# Reading a nanobody interface with a LYR protein

An isoleucine on one of the target's helices sits where all three complementarity-determining regions (CDRs) of the starting nanobody meet. The target is a Complex 1 LYR protein domain-containing protein from Saprolegniaceae, possibly just one domain of it.

Target sequence: MAQQQKVLSLYRTMLRQAAQYENYTFRSYAQRRIKSDFHAKKSAAGAEAEAALAFGHDQLAILRRQVAISKLYPGEKSVMEGVRN

Starting nanobody: EVQLVESGGGLVQPGGSLTLSCAASGFISDDDHVAWYRQAPGKKRELVAGHFPEFLTRYMDSVKGRFTISRDNAKNSVYLQMNSLRAEDTAVYYCATFSWGPDRLEEVWGQGTLVTVSS

In silico complex, binder last:
């Protein structure tokens, strides 16, 4: 019960992080993947819940780094040297 | 398993230029995010630049206008063109990729390449 509430809180935090993506397509995709992962793990208990929390915290750290990139100052669009498409 | 190898680092005078390369041993999808980080001795690693799908780029404030991140899909490589280098740019530079795998968000790092800006 307390562990399931921690799992829910963790995934809510992940959804809030993903919501900070500026690009709509990536934001929507990330949110769908986070929700899917939550549904797969929402019934976890005991050792499974502890493993889900540890995994989720690691994933949150990676997500935060990816979101931080999106918040840097925008530059001009990139082009490949001499090649398009 | 993708592996990343940075190259192009070296000793350069202030005002000089370097091009860093990040070669992937495996496929980097157009949907993957790629970034350059750097870590100076005794300091925390900091985010420098990012490359997103559809050629979108991002930069930290202190390098915008001086650094350019780009991508070459044919060579499965990412580049960081560094111009107007300053002593403060001295650091080990790391390339990283972020991709959504089947069951998790994946993060891969290279080993780093040293850039020293010194007169």
């Amino acid at each position: 019960m307390a562990q399931q509430q921690k799992v829910l809180s963790l995934y809510r935090t992940m959804l809030r992080q993903a919501a900070q993506y500026e690009n709509y397509t990536f934001r929507s995709y990330a949110q769908r993947r986070i929700k899917s992962d939550f549904h797969a793990k929402k019934s976890a208990a005991g050792a499974e819940a502890e493993a889900a929390l540890a995994f989720g915290h690691d994933q949150l750290a990676i997500l935060r780094r990816q979101v931080a990139i999106s918040k840097l100052y925008p530059g001009e669009k990139s082009v490949m040297e001499g090649v398009r498409n | 398993e993708v592996q990343l190898v940075e190259s192009g680092g070296g000793l350069v005078q202030p005002g000089g230029s370097l091009t860093l390369s990040c070669a992937a041993s495996g496929f980097i999808s157009d949907d993957d995010h790629v970034a350059w980080y750097r870590q100076a001795p005794g300091k925390k690693r900091e985010l420098v630049a990012g490359h997103f799908p559809e050629f979108l780029t991002r930069y930290m404030d202190s390098v915008k206008g001086r650094f350019t991140i780009s991508r070459d899909n044919a060579k499965n490589s990412v580049y960081l063109q560094m111009n107007s280098l300053r002593a403060e740019d001295t650091a080990v530079y790391y390339c990283a990729t972020f991709s959504w795998g089947p069951d998790r968000l994946e993060e891969v790092w290279g080993q780093g390449t040293l850039v020293t800006v010194s007169s």

All structures and outcomes here are computed, not measured. Numbering runs sequentially along each chain, without an antibody scheme. Each candidate mutates the working design, the best nanobody so far. Target residues are marked as such; all others are the binder's.

## The CDRs against the helices

Does F52R+P102R+R104Q bind the target more tightly than the starting design?

Prediction: No, binding is far weaker. Originally, F52 lies against target I69 and S70, the P102 backbone hydrogen-bonds to target R33, and R104 touches target F55. The candidate cannot be placed reliably. Added charge near a hydrophobic side chain or another arginine may be costly, but no mutation is isolated.

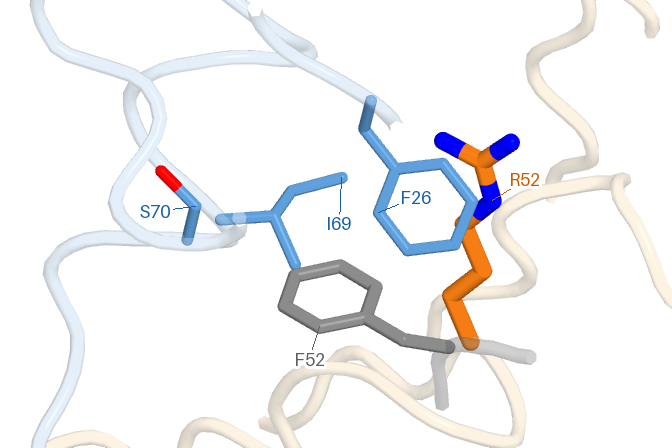
F52R overlaid on the earlier pose, with the old side chain gray, the new one orange, and target F26, I69 and S70 blue. Each close-up shows one of several predicted models, with close polar atoms joined by dashes; a bond that most other predictions lack is treated as absent in the text.

Can F98W, in CDR3, be regarded as beneficial for engaging the target?

Prediction: Yes, it is beneficial, and it enters the working design. Tryptophan keeps phenylalanine's contacts with target R65, Q66 and I69 but leaves target I62, while T57 loses target S78. The contacts alone do not explain the gain; perhaps the broader ring covers the helix better.

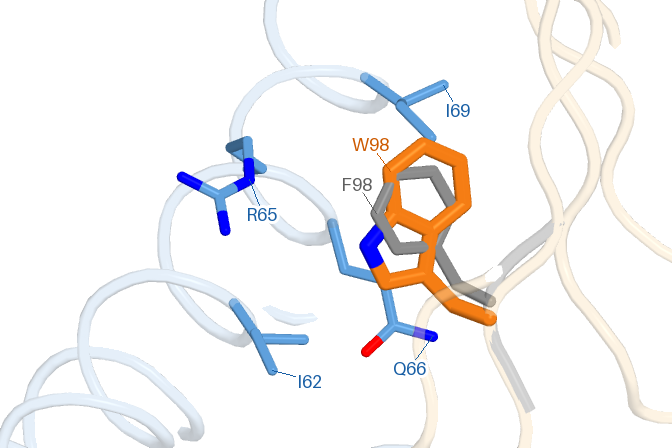
F98W beside target I62, R65, Q66 and I69.

If P102G were built, would it beat the working design?

Prediction: Probably not; it would fall far short. The proline's backbone bonds to target R33, and with glycine no dependable complex emerges. Glycine has the same backbone carbonyl, so proline's rigidity may be what CDR3 needs.

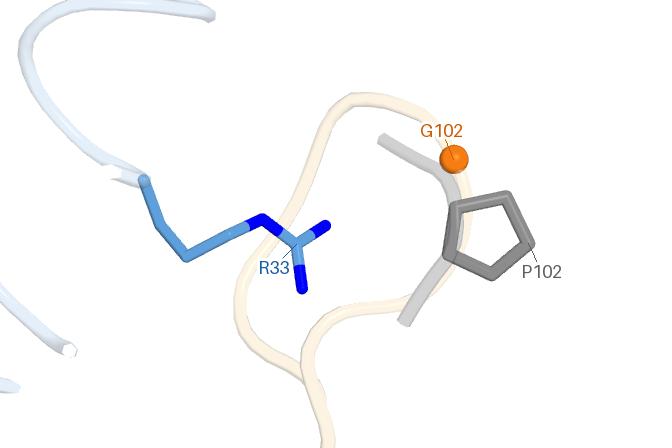
P102G beside target R33.

Does H33A, in CDR1, bind more tightly than the working design?

Prediction: No, about as tightly, and H33 stays. Histidine touches target Y21, F26 and Q66, hydrogen-bonding to the last, whereas alanine only rests against target Q66. R58 adds packing with target S70. The histidine's bond appears dispensable here.

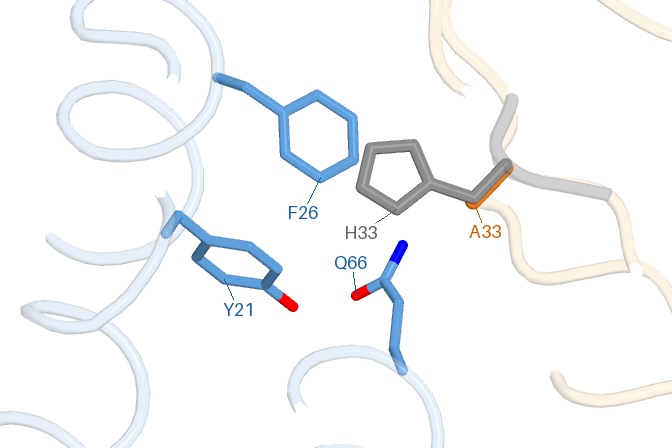
H33A beside target Y21, F26 and Q66.

Would you keep A35Y or drop it?

Prediction: Drop it; binding suffers badly. This CDR1 alanine sits against target I69. The candidate's placement is uncertain, but a tyrosine ring plausibly overfills a space suited to a methyl group.

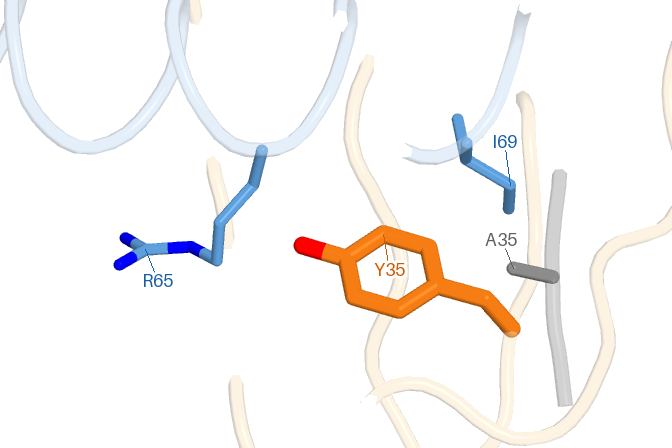
A35Y beside target R65 and I69.

Does W98K give a tighter hold on the target?

Prediction: No, binding is much weaker. Tryptophan covers target R65, Q66 and I69, while lysine yields no trustworthy arrangement. The likely cost is losing an aromatic face and bringing positive charge near target R65.

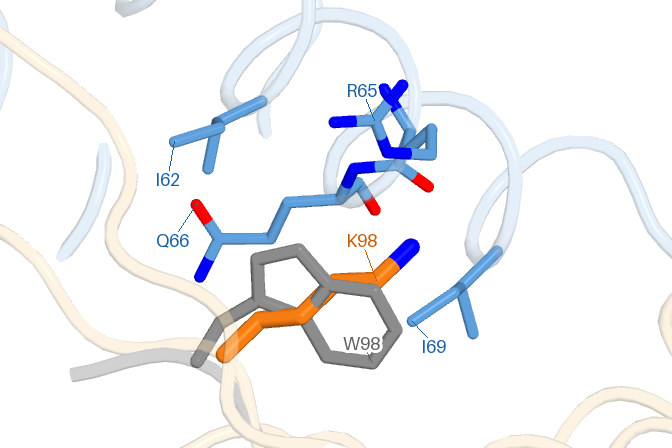
W98K overlaid on the earlier pose, with target I62, R65, Q66 and I69.

## CDR2 and its neighbouring loops

Is G50S+L56F+R104F beneficial for engaging the target?

Prediction: No, it is strongly detrimental. Beforehand, G50 grazes target I69 and L72, L56 has no stable partner, and R104 leans on target F55. Serine might crowd the helix, but with the new geometry unresolved, any of the mutations could be responsible.

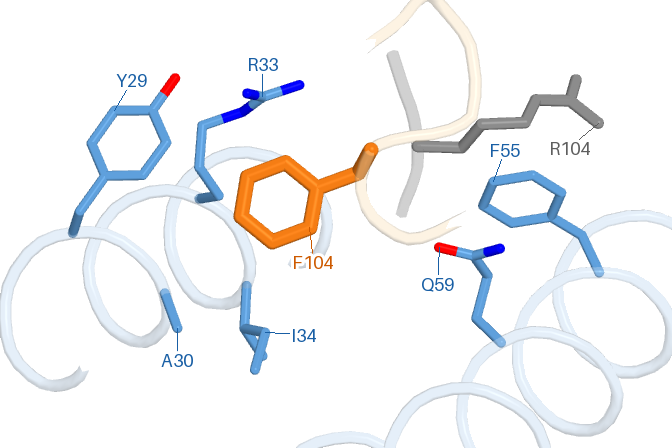
R104F overlaid on the earlier pose, with target R33, I34, F55 and Q59.

Assuming H33V+E54G+W98Y were built, would it outbind the working design?

Prediction: Most likely, yes, and it becomes the working design. V33 trades histidine's contacts for target I69. G54 gives up a hydrogen bond to target N23 and just brushes target K77. Y98 keeps tryptophan's partners and adds target I62, while F52 gains target F26. Better hydrophobic packing may offset the lost bonds, though no single mutation earns the credit.

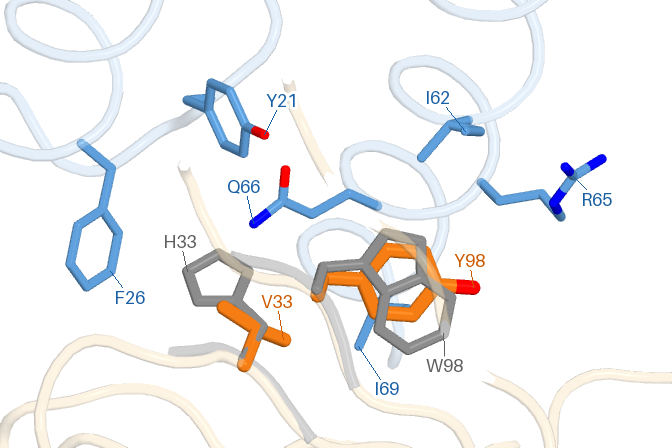
W98Y and H33V beside target Y21, F26, I62, R65, Q66 and I69.

Does V33H+F52I+Y98W bind more tightly than this working design?

Prediction: Yes, more tightly, and it is carried forward. H33 recovers target Y21, F26 and the Q66 hydrogen bond, while W98 lets go of target I62. I52 keeps target I69 and exchanges target F26 and S70 for E22. Elsewhere, R58 gains packing with target S70, and W100 with target F26.

Because two mutations are reversions, this design differs from the F98W candidate only by F52I+E54G. That CDR2 pair appears helpful, perhaps by letting the loop settle closer, but neither is tested alone.

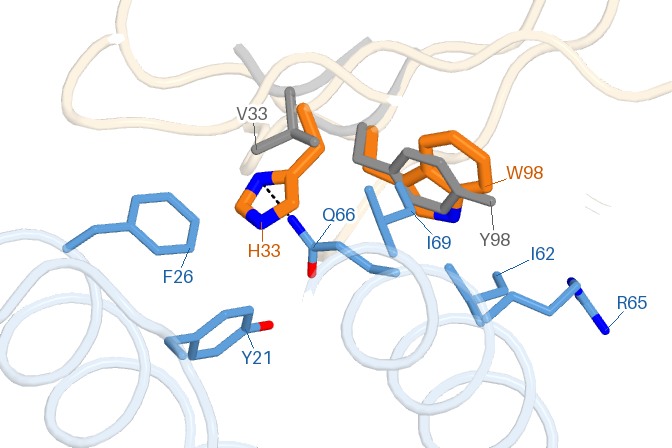
Y98W and V33H beside target Y21, F26, I62, R65, Q66 and I69.

## The CDR3 tip and the CDR2 edge

Is G50P+Y59L+W100D one to keep or to drop?

Prediction: Drop it; binding suffers greatly. In the working design, G50 skims target I69, Y59 pairs backbones with target Y73 and touches target G75, and W100 nestles among target F26, Y29, A30, R33 and I34. The candidate finds no convincing fit. Aspartate may suit that largely hydrophobic patch poorly, and proline may distort CDR2.

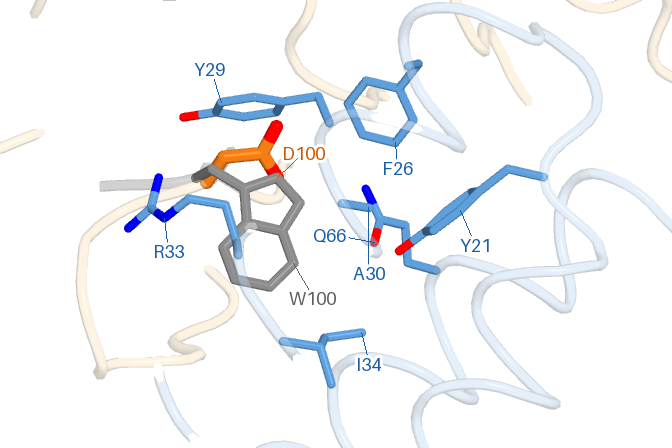
W100D overlaid on the earlier pose, with target F26, Y29, A30, R33 and I34.

Does L56V+W100L+E107D hold the target more tightly than the working design?

Prediction: No, binding is far weaker. Each mutation shrinks a contacting side chain: L56 meets target E22, W100 fills its patch, and E107 touches target I62 and forms a salt bridge with target R65. The new contacts are uncertain, but preserving hydrophobicity and charge seems insufficient without the reach.

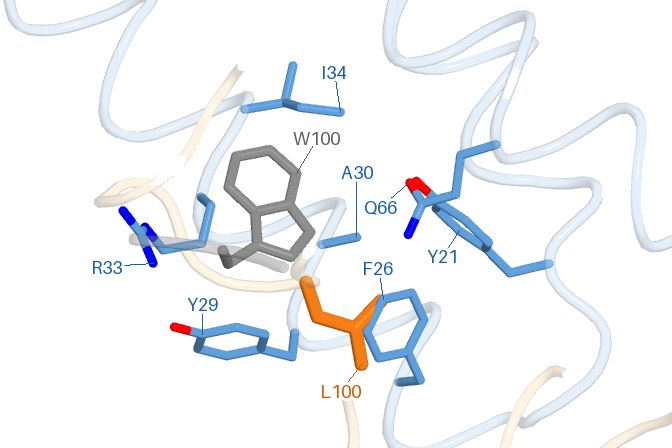
W100L overlaid on the earlier pose, with target F26, Y29, A30, R33 and I34.

Can G50S+Y59H+R104L be considered helpful for binding?

Prediction: No, it is very harmful. S50 gains hydrogen bonds to target I69 and Y73, and L104 extends from target F55 to R33, D37 and Q59. However, the nanobody shifts: H59 disengages, T57 loses its backbone bond to target G75, and framework L47 leaves target A68 and L72. The new contacts apparently cannot repay the lost alignment.

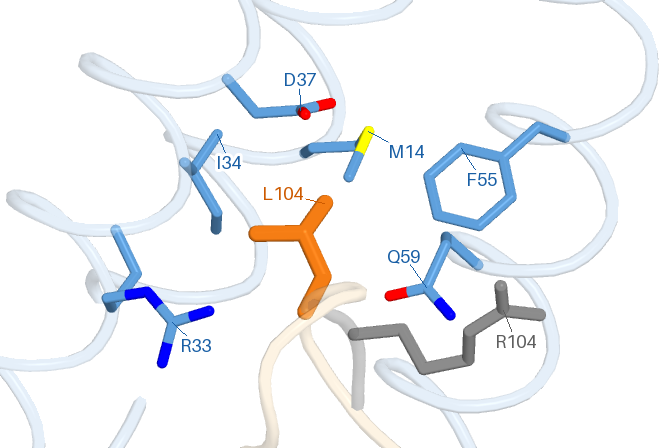
R104L beside target R33, D37, F55 and Q59.

Would H33V+F55D+R104Y, if built, beat the working design?

Prediction: Probably not; it would trail by a wide margin. V33 still touches target Q66 and I69 but loses the hydrogen bond and target Y21 and F26. Binder F55 rests on target E81, whereas D55 has no lasting partner. Y104 keeps target F55 and adds target M14, I34, D37 and Q59. Since valine at 33 appears in an earlier improvement, suspicion leans toward the other mutations, including possible repulsion between D55 and target E81.

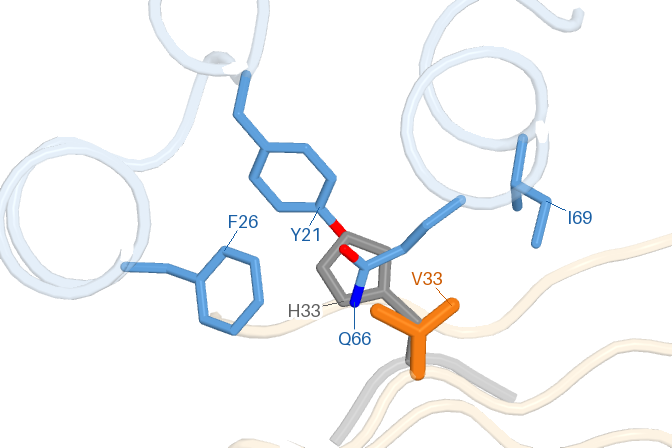
H33V beside target Y21, F26, Q66 and I69.

Does W100N alone bind more tightly than the working design?

Prediction: No, far less tightly. No reliable binding mode remains. A small polar amide presumably cannot replace the indole's coverage of target F26, Y29, A30, R33 and I34, which fits the large drop in every candidate that replaces W100.

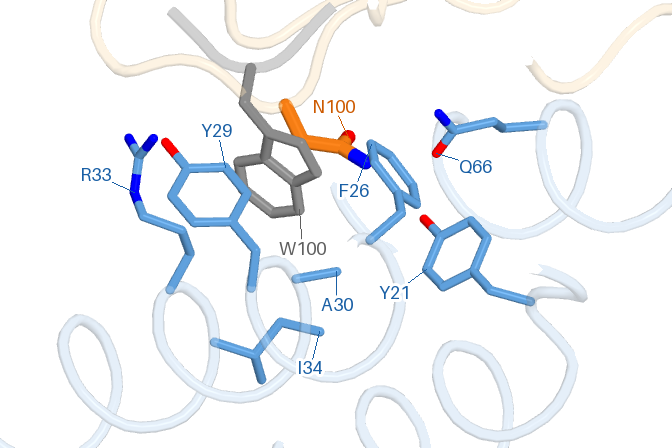
W100N overlaid on the earlier pose, with target F26, Y29, A30, R33 and I34.

Would you keep or drop R58W+W100Q+E107D?

Prediction: Drop it; binding suffers severely. R58 forms a salt bridge with target E22, bonds to the target S70 backbone, and lies along target L72 and P74. Tryptophan cannot supply that charge. The complex is poorly defined, and losing W100 or shortening E107 could also account for the result.

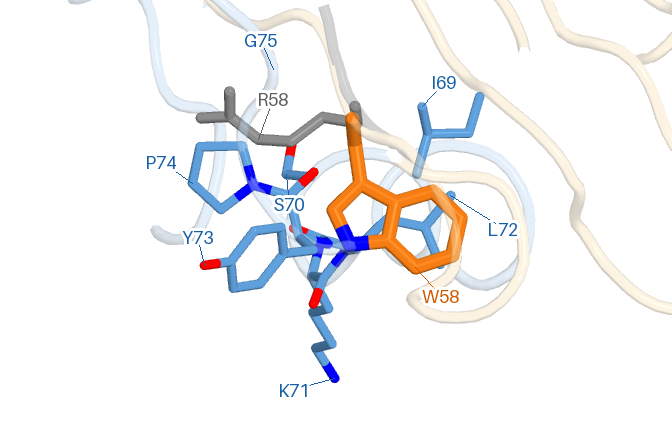
R58W overlaid on the earlier pose, with target S70, L72, Y73 and P74.

Does T57N+R58K+Y59V tighten binding to the target?

Prediction: No, binding is much weaker. T57 and Y59 originally pair backbones with target G75 and Y73. Now N57 only grazes target Y73, V59 disengages, and K58 bonds through its backbone to target Y73, without the salt bridge. As the nanobody shifts, G50 and I52 gain contacts while H33 and L47 lose some. Side chains may therefore matter even where the backbone makes the bonds.

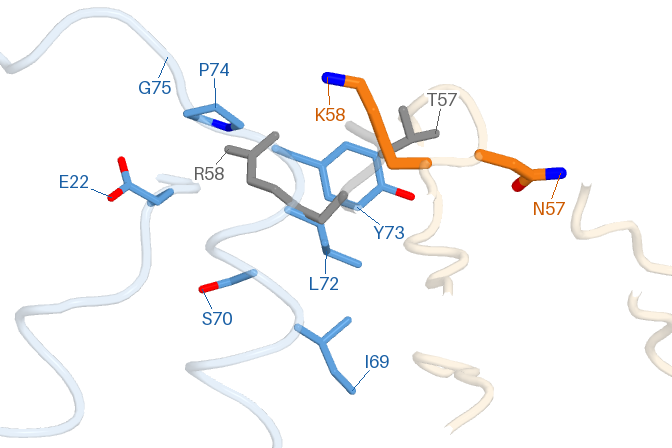
R58K and T57N beside target E22, S70, Y73 and G75.

## The whole interface

The best design in this ranked series carries F52I+E54G+F98W and is predicted to bind far better than the start.

Final sequence: EVQLVESGGGLVQPGGSLTLSCAASGFISDDDHVAWYRQAPGKKRELVAGHIPGFLTRYMDSVKGRFTISRDNAKNSVYLQMNSLRAEDTAVYYCATWSWGPDRLEEVWGQGTLVTVSS

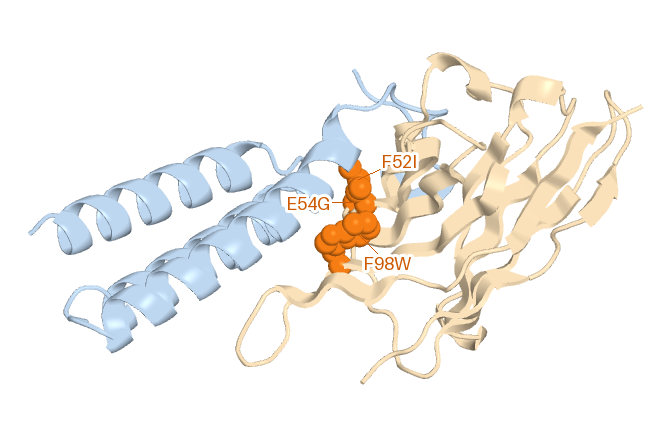
The final complex, with the target pale blue, the binder pale orange, and side chains differing from the start as orange spheres.

Single mutations give the firmest guidance. The predictions favor an aromatic at 98, with tryptophan preferred to phenylalanine, over target R65, Q66 and I69. They also favor tryptophan at 100 in the patch around target Y29, rigid proline at 102 near target R33, and small alanine at 35 against target I69. Position 33 is more forgiving.

Combined mutations suggest, less firmly, pairing I52 with G54, leaving G50 small, and retaining T57, R58 and Y59 along the target loop, with salt bridges from R58 to target E22 and E107 to target R65. The predictions disfavor lysine at 98, bulk at 35, smaller residues at 100, glycine at 102, and extra contacts that come at the expense of CDR2's backbone pairing.